Mutating a nanobody against a Burkholderiales ATPase

The target is an ATPase with chaperone activity from Burkholderiales, possibly a single domain of it: MDGEDQQTEIPPSFLALYADARQRLREPLAVVRQRYELCEDLAQLLTGQALALSQGGSVGDQEVLQRCLAGLRSADSGLSGDEAGWTVQRLAELLGWGWIETGTRAD

The binder is a nanobody with this starting sequence: EVQLVESGGGLVQPGRSLTLSCAASGSTFPDYVMGWYRQAPGKQRELVAAIRDGKALYADSVKGRFTISRDNAKNSIYLQMNSLRPEDTALYYCARFELDFYLTIYWGQGTQVTVSS

The site is mostly helical. Target leucines 38, 42, 45, 46, 53 and 72 supply a hydrophobic surface, accompanied by polar target residues such as Asp41, Gln49 and Arg67. The nanobody meets it with its framework and all three binding loops, CDR1, CDR2 and CDR3. Numbering is sequential along each chain, and residues belong to the binder unless marked as the target's.

All structures and effects described here are computed predictions, not measurements. Each design is made from, and compared with, the best so far, called the reference.

Leu57Ile, in CDR2, is predicted to improve binding. Both side chains lie against target Asp41, Leu42 and Leu45, so the contacts do not explain the gain, though branching closer to the backbone may subtly alter the fit. This design becomes the reference.

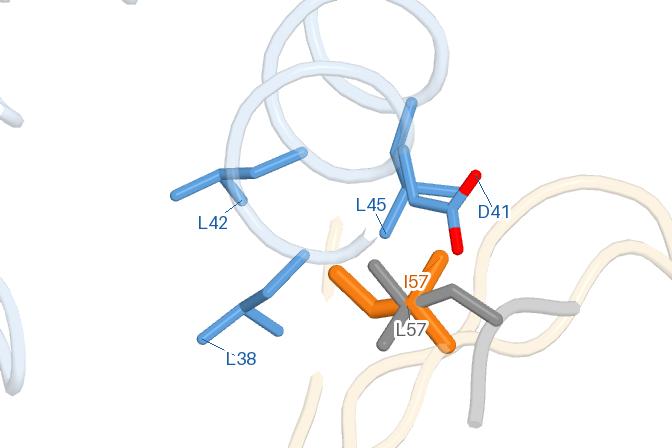
Leu57Ile is shown with the old side chain in gray, the new one in orange, and target Leu38, Asp41, Leu42 and Leu45 in blue. Throughout, dashed lines are the polar contacts of just the one model drawn; the discussion ignores those that don't recur across predictions.

With Arg52Val/Ile57His, both in CDR2, predicted binding is weaker. Arg52 rests on target Leu45 and Gly48, whereas the shorter valine only grazes that leucine. His57 gains a hydrogen bond to target Asp41 but leaves target Leu42, and the nanobody shifts on the site. The new bond may not repay the lost packing, and neither mutation is kept.

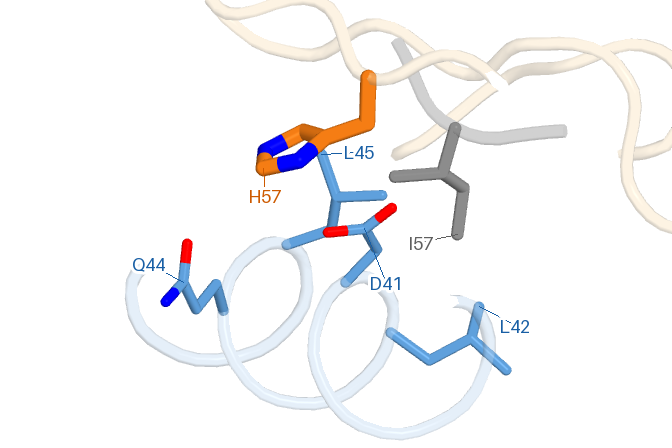
Ile57His is shown with target Asp41, Leu42, Gln44 and Leu45.

Asp100Met, in CDR3, leaves predicted binding about the same. Either residue bonds to target Arg67 through its own backbone, which may explain why exchanging an acid for a nonpolar side chain matters little. The reference retains Asp100.

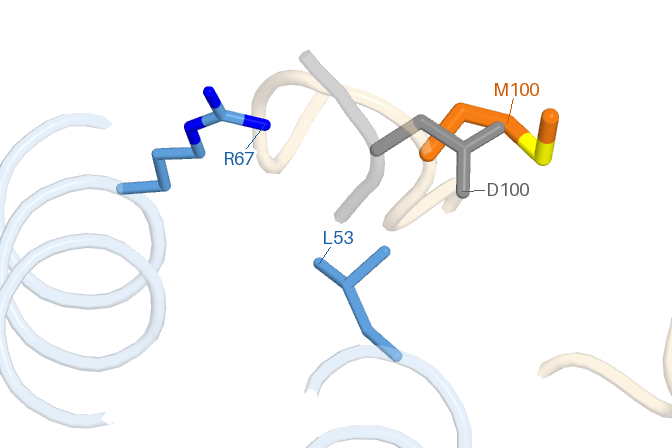
Asp100Met appears beside target Leu53 and Arg67.

Tyr32Glu/Lys55Ile/Ile57Tyr is much less likely to bind, by the model, and is set aside. In CDR1, Glu32 gives up most of the tyrosine's contact with target Gln49, while position 55 stays peripheral. Tyr57 reaches target Leu38 and Asp41 but leaves target Leu42 and Leu45. A ring may fit this leucine patch poorly, although the three effects cannot be separated.

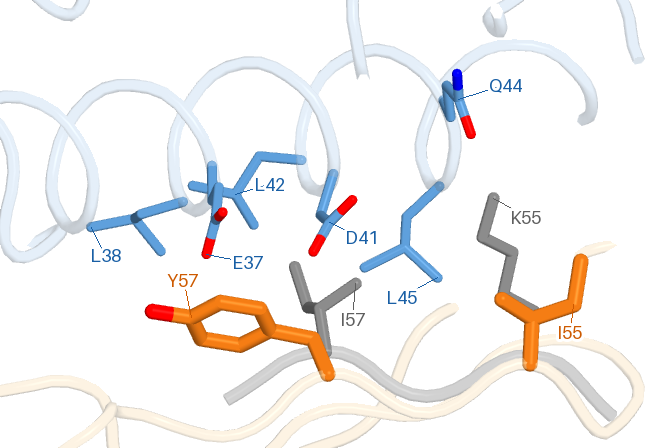
Ile57Tyr and Lys55Ile are shown with target Leu38, Asp41, Leu42 and Leu45.

Arg52Gly/Ile57Val/Phe97Met is predicted to impair binding severely. No reliable complex emerges, so the new contacts are unknown. The mutations remove the arginine side chain, shorten residue 57 and replace a CDR3 aromatic residue whose backbone bonds to target Gln49, perhaps stripping away too much support at once. The reference stands.

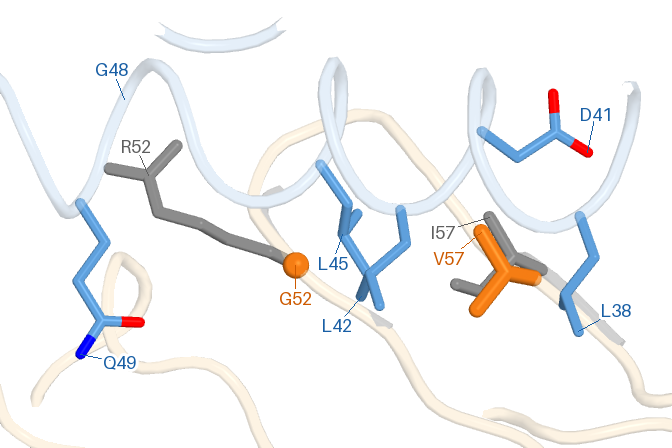
Ile57Val and Arg52Gly are overlaid on the reference pose, near target Asp41, Leu42, Leu45 and Gly48.

For Ile57Leu/Tyr102Glu, predicted binding is essentially unchanged. Leucine keeps the partners of Ile57, although Arg52 loses its packing against target Leu45. In CDR3, residue 102 only brushes target Arg67 before and after, so the added negative charge finds no salt bridge. Ile57 and Tyr102 remain in the reference.

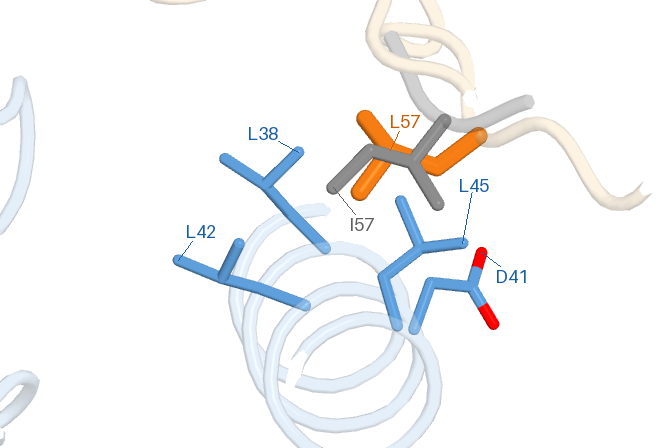
Ile57Leu is shown among target Leu38, Asp41, Leu42 and Leu45.

Tyr58Asp, in CDR2, makes predicted binding far weaker and is not kept. Both residues scarcely reach target Leu38, so direct contact does not explain the drop. Tyr32 also loses its packing against target Gln49, suggesting that the ring at 58 may support the nanobody's own structure.

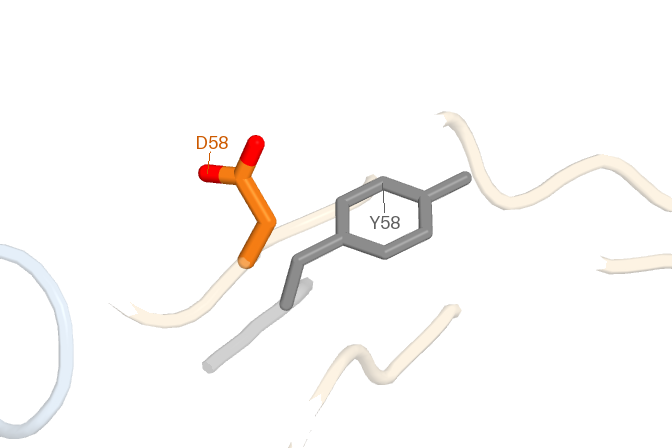
Tyr58Asp is shown with no target residue near enough to draw.

Asp31Gly/Ile57Leu/Tyr102Thr is predicted to impair binding. Thr102 gains a hydrogen bond to the backbone of target Gly71, and residue 57 keeps its partners. Gly31 skims target Gln49, but neighboring Tyr32 no longer packs there. Glycine may loosen CDR1, and undoing Leu57Ile may also contribute. The reference is unchanged.

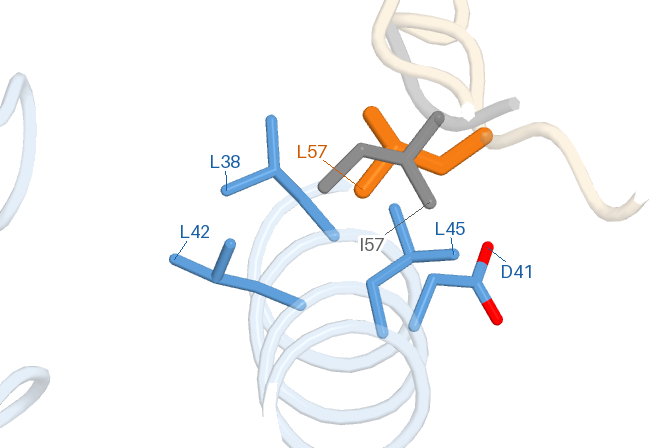
Ile57Leu appears with target Leu38, Asp41, Leu42 and Leu45.

Val33Phe/Arg52Tyr is less likely to bind, by the model. In CDR1, Phe33 extends the valine's contact with target Leu45 to target Leu42 and Leu46, while Tyr52 adds target Gln49 to the arginine's partners. Tyr32, however, loses its hold on that glutamine. Two new rings may crowd the interface, so more contact need not mean a better fit. Neither is carried forward.

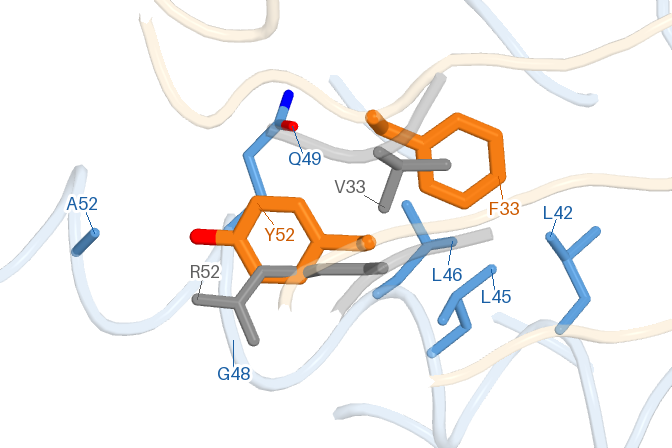
Val33Phe and Arg52Tyr are shown with target Leu42, Leu45, Leu46, Gly48 and Gln49.

With Asp100Gly/Phe101Glu/Tyr102Lys, predicted binding is stronger. Gly100 preserves the backbone hydrogen bond to target Arg67, Glu101 loses the one Phe101 made, and Lys102 lightly touches target Arg67 and Ala70. These contacts offer no clear explanation. Glycine may ease the turn of CDR3, or charged side chains may suit this edge better than aromatic ones. All three mutations enter the reference.

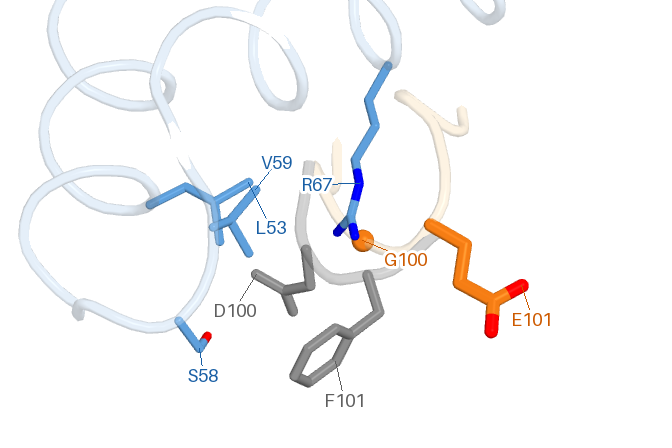
Asp100Gly and Phe101Glu appear with target Leu53, Ser58, Val59 and Arg67.

Tyr32Ala/Phe97Ser/Lys102Trp is predicted to impair binding greatly and is discarded. The nanobody cannot be placed with confidence. In the reference, Tyr32 and Lys102 make only glancing contacts, whereas the Phe97 backbone bonds to target Gln49. The ring may hold that backbone in position, which would also fit the design containing Phe97Met, but neither design isolates it.

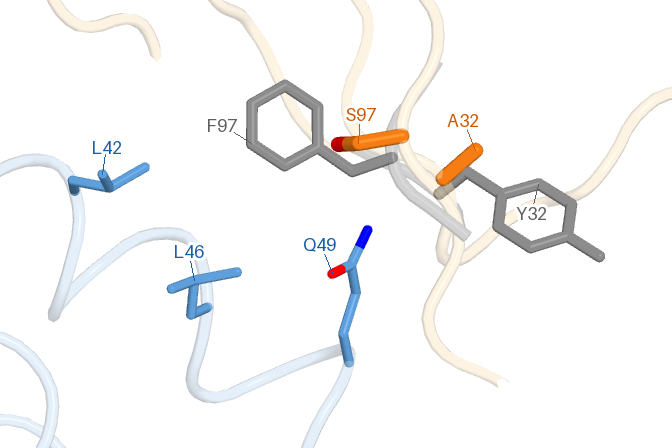
Phe97Ser and Tyr32Ala are shown with target Leu42, Leu46 and Gln49.

Ala56Thr/Ile57Leu is more likely to bind, by the model, and becomes the reference. Ala56 has no stable contact, but threonine just reaches target Asp41 and Leu45. Leu57 now covers target Leu38 as well as the isoleucine's partners. Since isoleucine was favored earlier, the preference at 57 may depend on the surrounding sequence, or Thr56 may supply the gain.

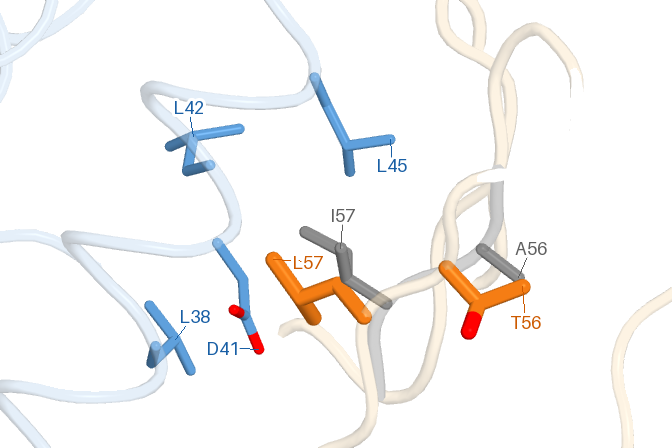
Ile57Leu and Ala56Thr appear beside target Leu38, Asp41, Leu42 and Leu45.

After Arg52Thr/Glu101Tyr/Ile105Met, predicted binding is much weaker. Tyr101 restores a backbone bond to target Arg67, and Met105 in CDR3 spreads from target Ser77 to target Asp76. However, Thr52 loses target Gly48, and hydrogen bonds disappear between Val33 and target Gln49 and between framework Asp60 and target Gln34. The local gains seem to unsettle the wider interface, and the reference stands.

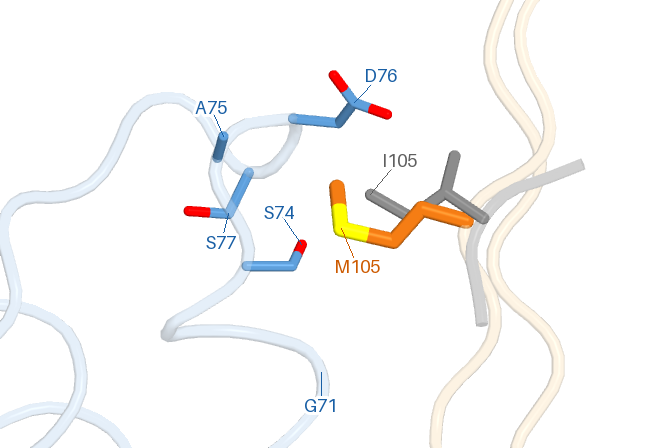
Ile105Met is shown with target Gly71, Ser74, Ala75, Asp76 and Ser77.

Leu103Ile/Ile105Val is far less likely to bind, by the model, and gives no dependable pose. In the reference, Leu103 lies against target Leu46 and Leu72 and pairs its backbone with that of target Arg67, while Ile105 rests on target Ser77. Both mutations conserve hydrophobicity, so this stretch of CDR3 probably depends on shape as well. Neither is kept.

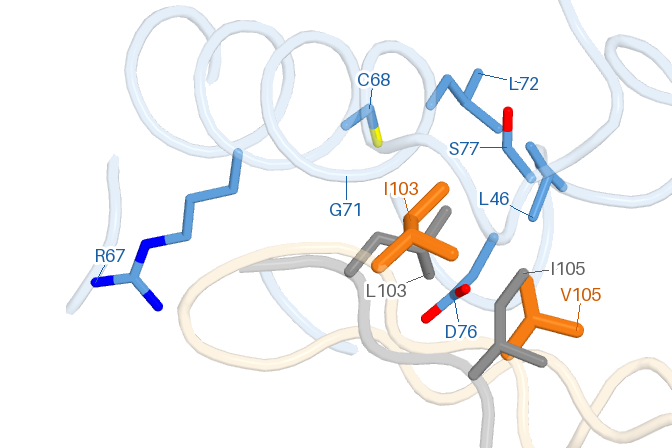
Leu103Ile and Ile105Val are shown with target Leu46, Arg67, Leu72 and Ser77.

Thr56Tyr/Gly100Tyr/Leu103Trp is predicted to impair binding sharply. Tyr56 remains marginal, and Tyr100 trades the backbone bond to target Arg67 for contact with target Leu53. Trp103 leans on target Arg67, losing the leucine's backbone bond and both hydrophobic partners. Nearby Leu99 also loses much of its packing. The bulky rings probably keep CDR3 from seating, and the reference is retained.

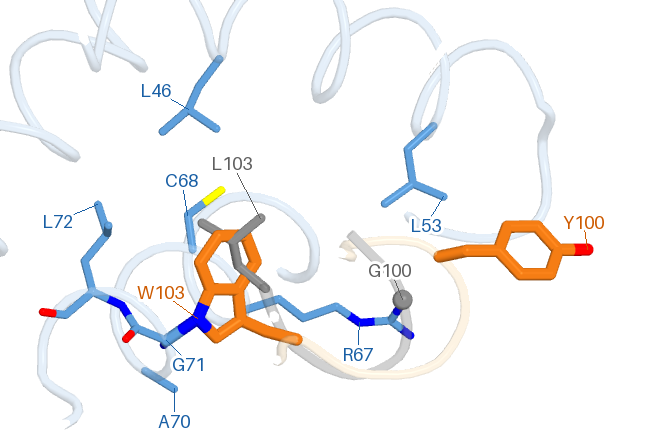
Leu103Trp and Gly100Tyr appear with target Leu46, Leu53, Arg67 and Leu72.

Val33Ile has little effect on predicted binding. Isoleucine keeps the backbone bond to target Gln49 and extends the packing from target Leu45 to target Leu46 and Gln49. There appears to be room for the extra carbon but no clear benefit, so Val33 stays.

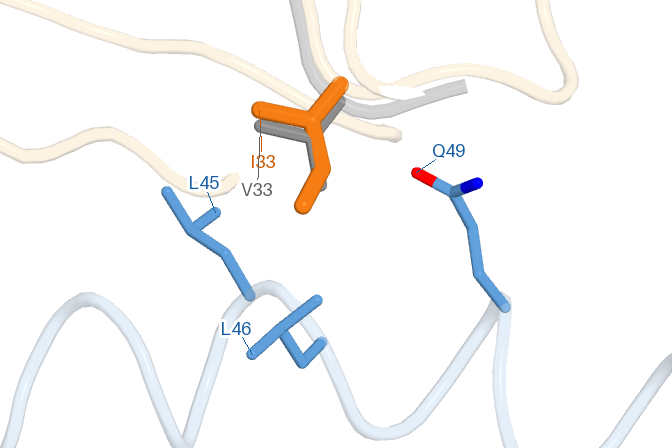
Val33Ile is shown beside target Leu45, Leu46 and Gln49.

The best design overall is Ala56Thr/Asp100Gly/Phe101Glu/Tyr102Lys, with position 57 back at leucine. Its interface is confidently modelled, and its predicted binding is far stronger than that of the starting nanobody.

Its sequence is: EVQLVESGGGLVQPGRSLTLSCAASGSTFPDYVMGWYRQAPGKQRELVAAIRDGKTLYADSVKGRFTISRDNAKNSIYLQMNSLRPEDTALYYCARFELGEKLTIYWGQGTQVTVSS

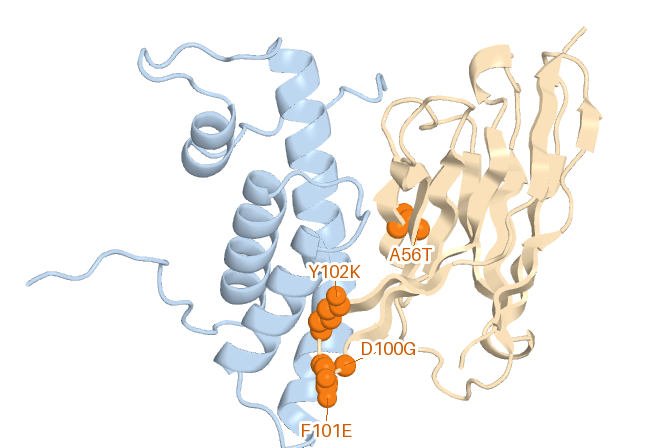
The final complex shows the target in pale blue and the binder in pale orange, with side chains that differ from the start as orange spheres.

Against this target, the predictions favor medium-sized aliphatic side chains on the leucine-rich helices: leucine or isoleucine at 57, valine or isoleucine at 33, and the leucines at 99 and 103, although Leu99 is never varied. Backbone hydrogen bonds tie positions 33 and 97 to target Gln49, and 100 and 103 to target Arg67. Framework Tyr37, Asp60 and Lys63, also unvaried, add polar contacts with target Ser77, Gln34 and Glu37, respectively.

The predictions also favor keeping Tyr58 and, on the less certain evidence of combined mutations, Arg52, Phe97 and Ile105. Designs that put rings at 33, 57 or 103, or shorten residue 52, all fare worse, even when they add contacts. The room for change lies mainly at the margins, where the favored combinations are Thr56 with Leu57, and Gly100 with the charged Glu101 and Lys102.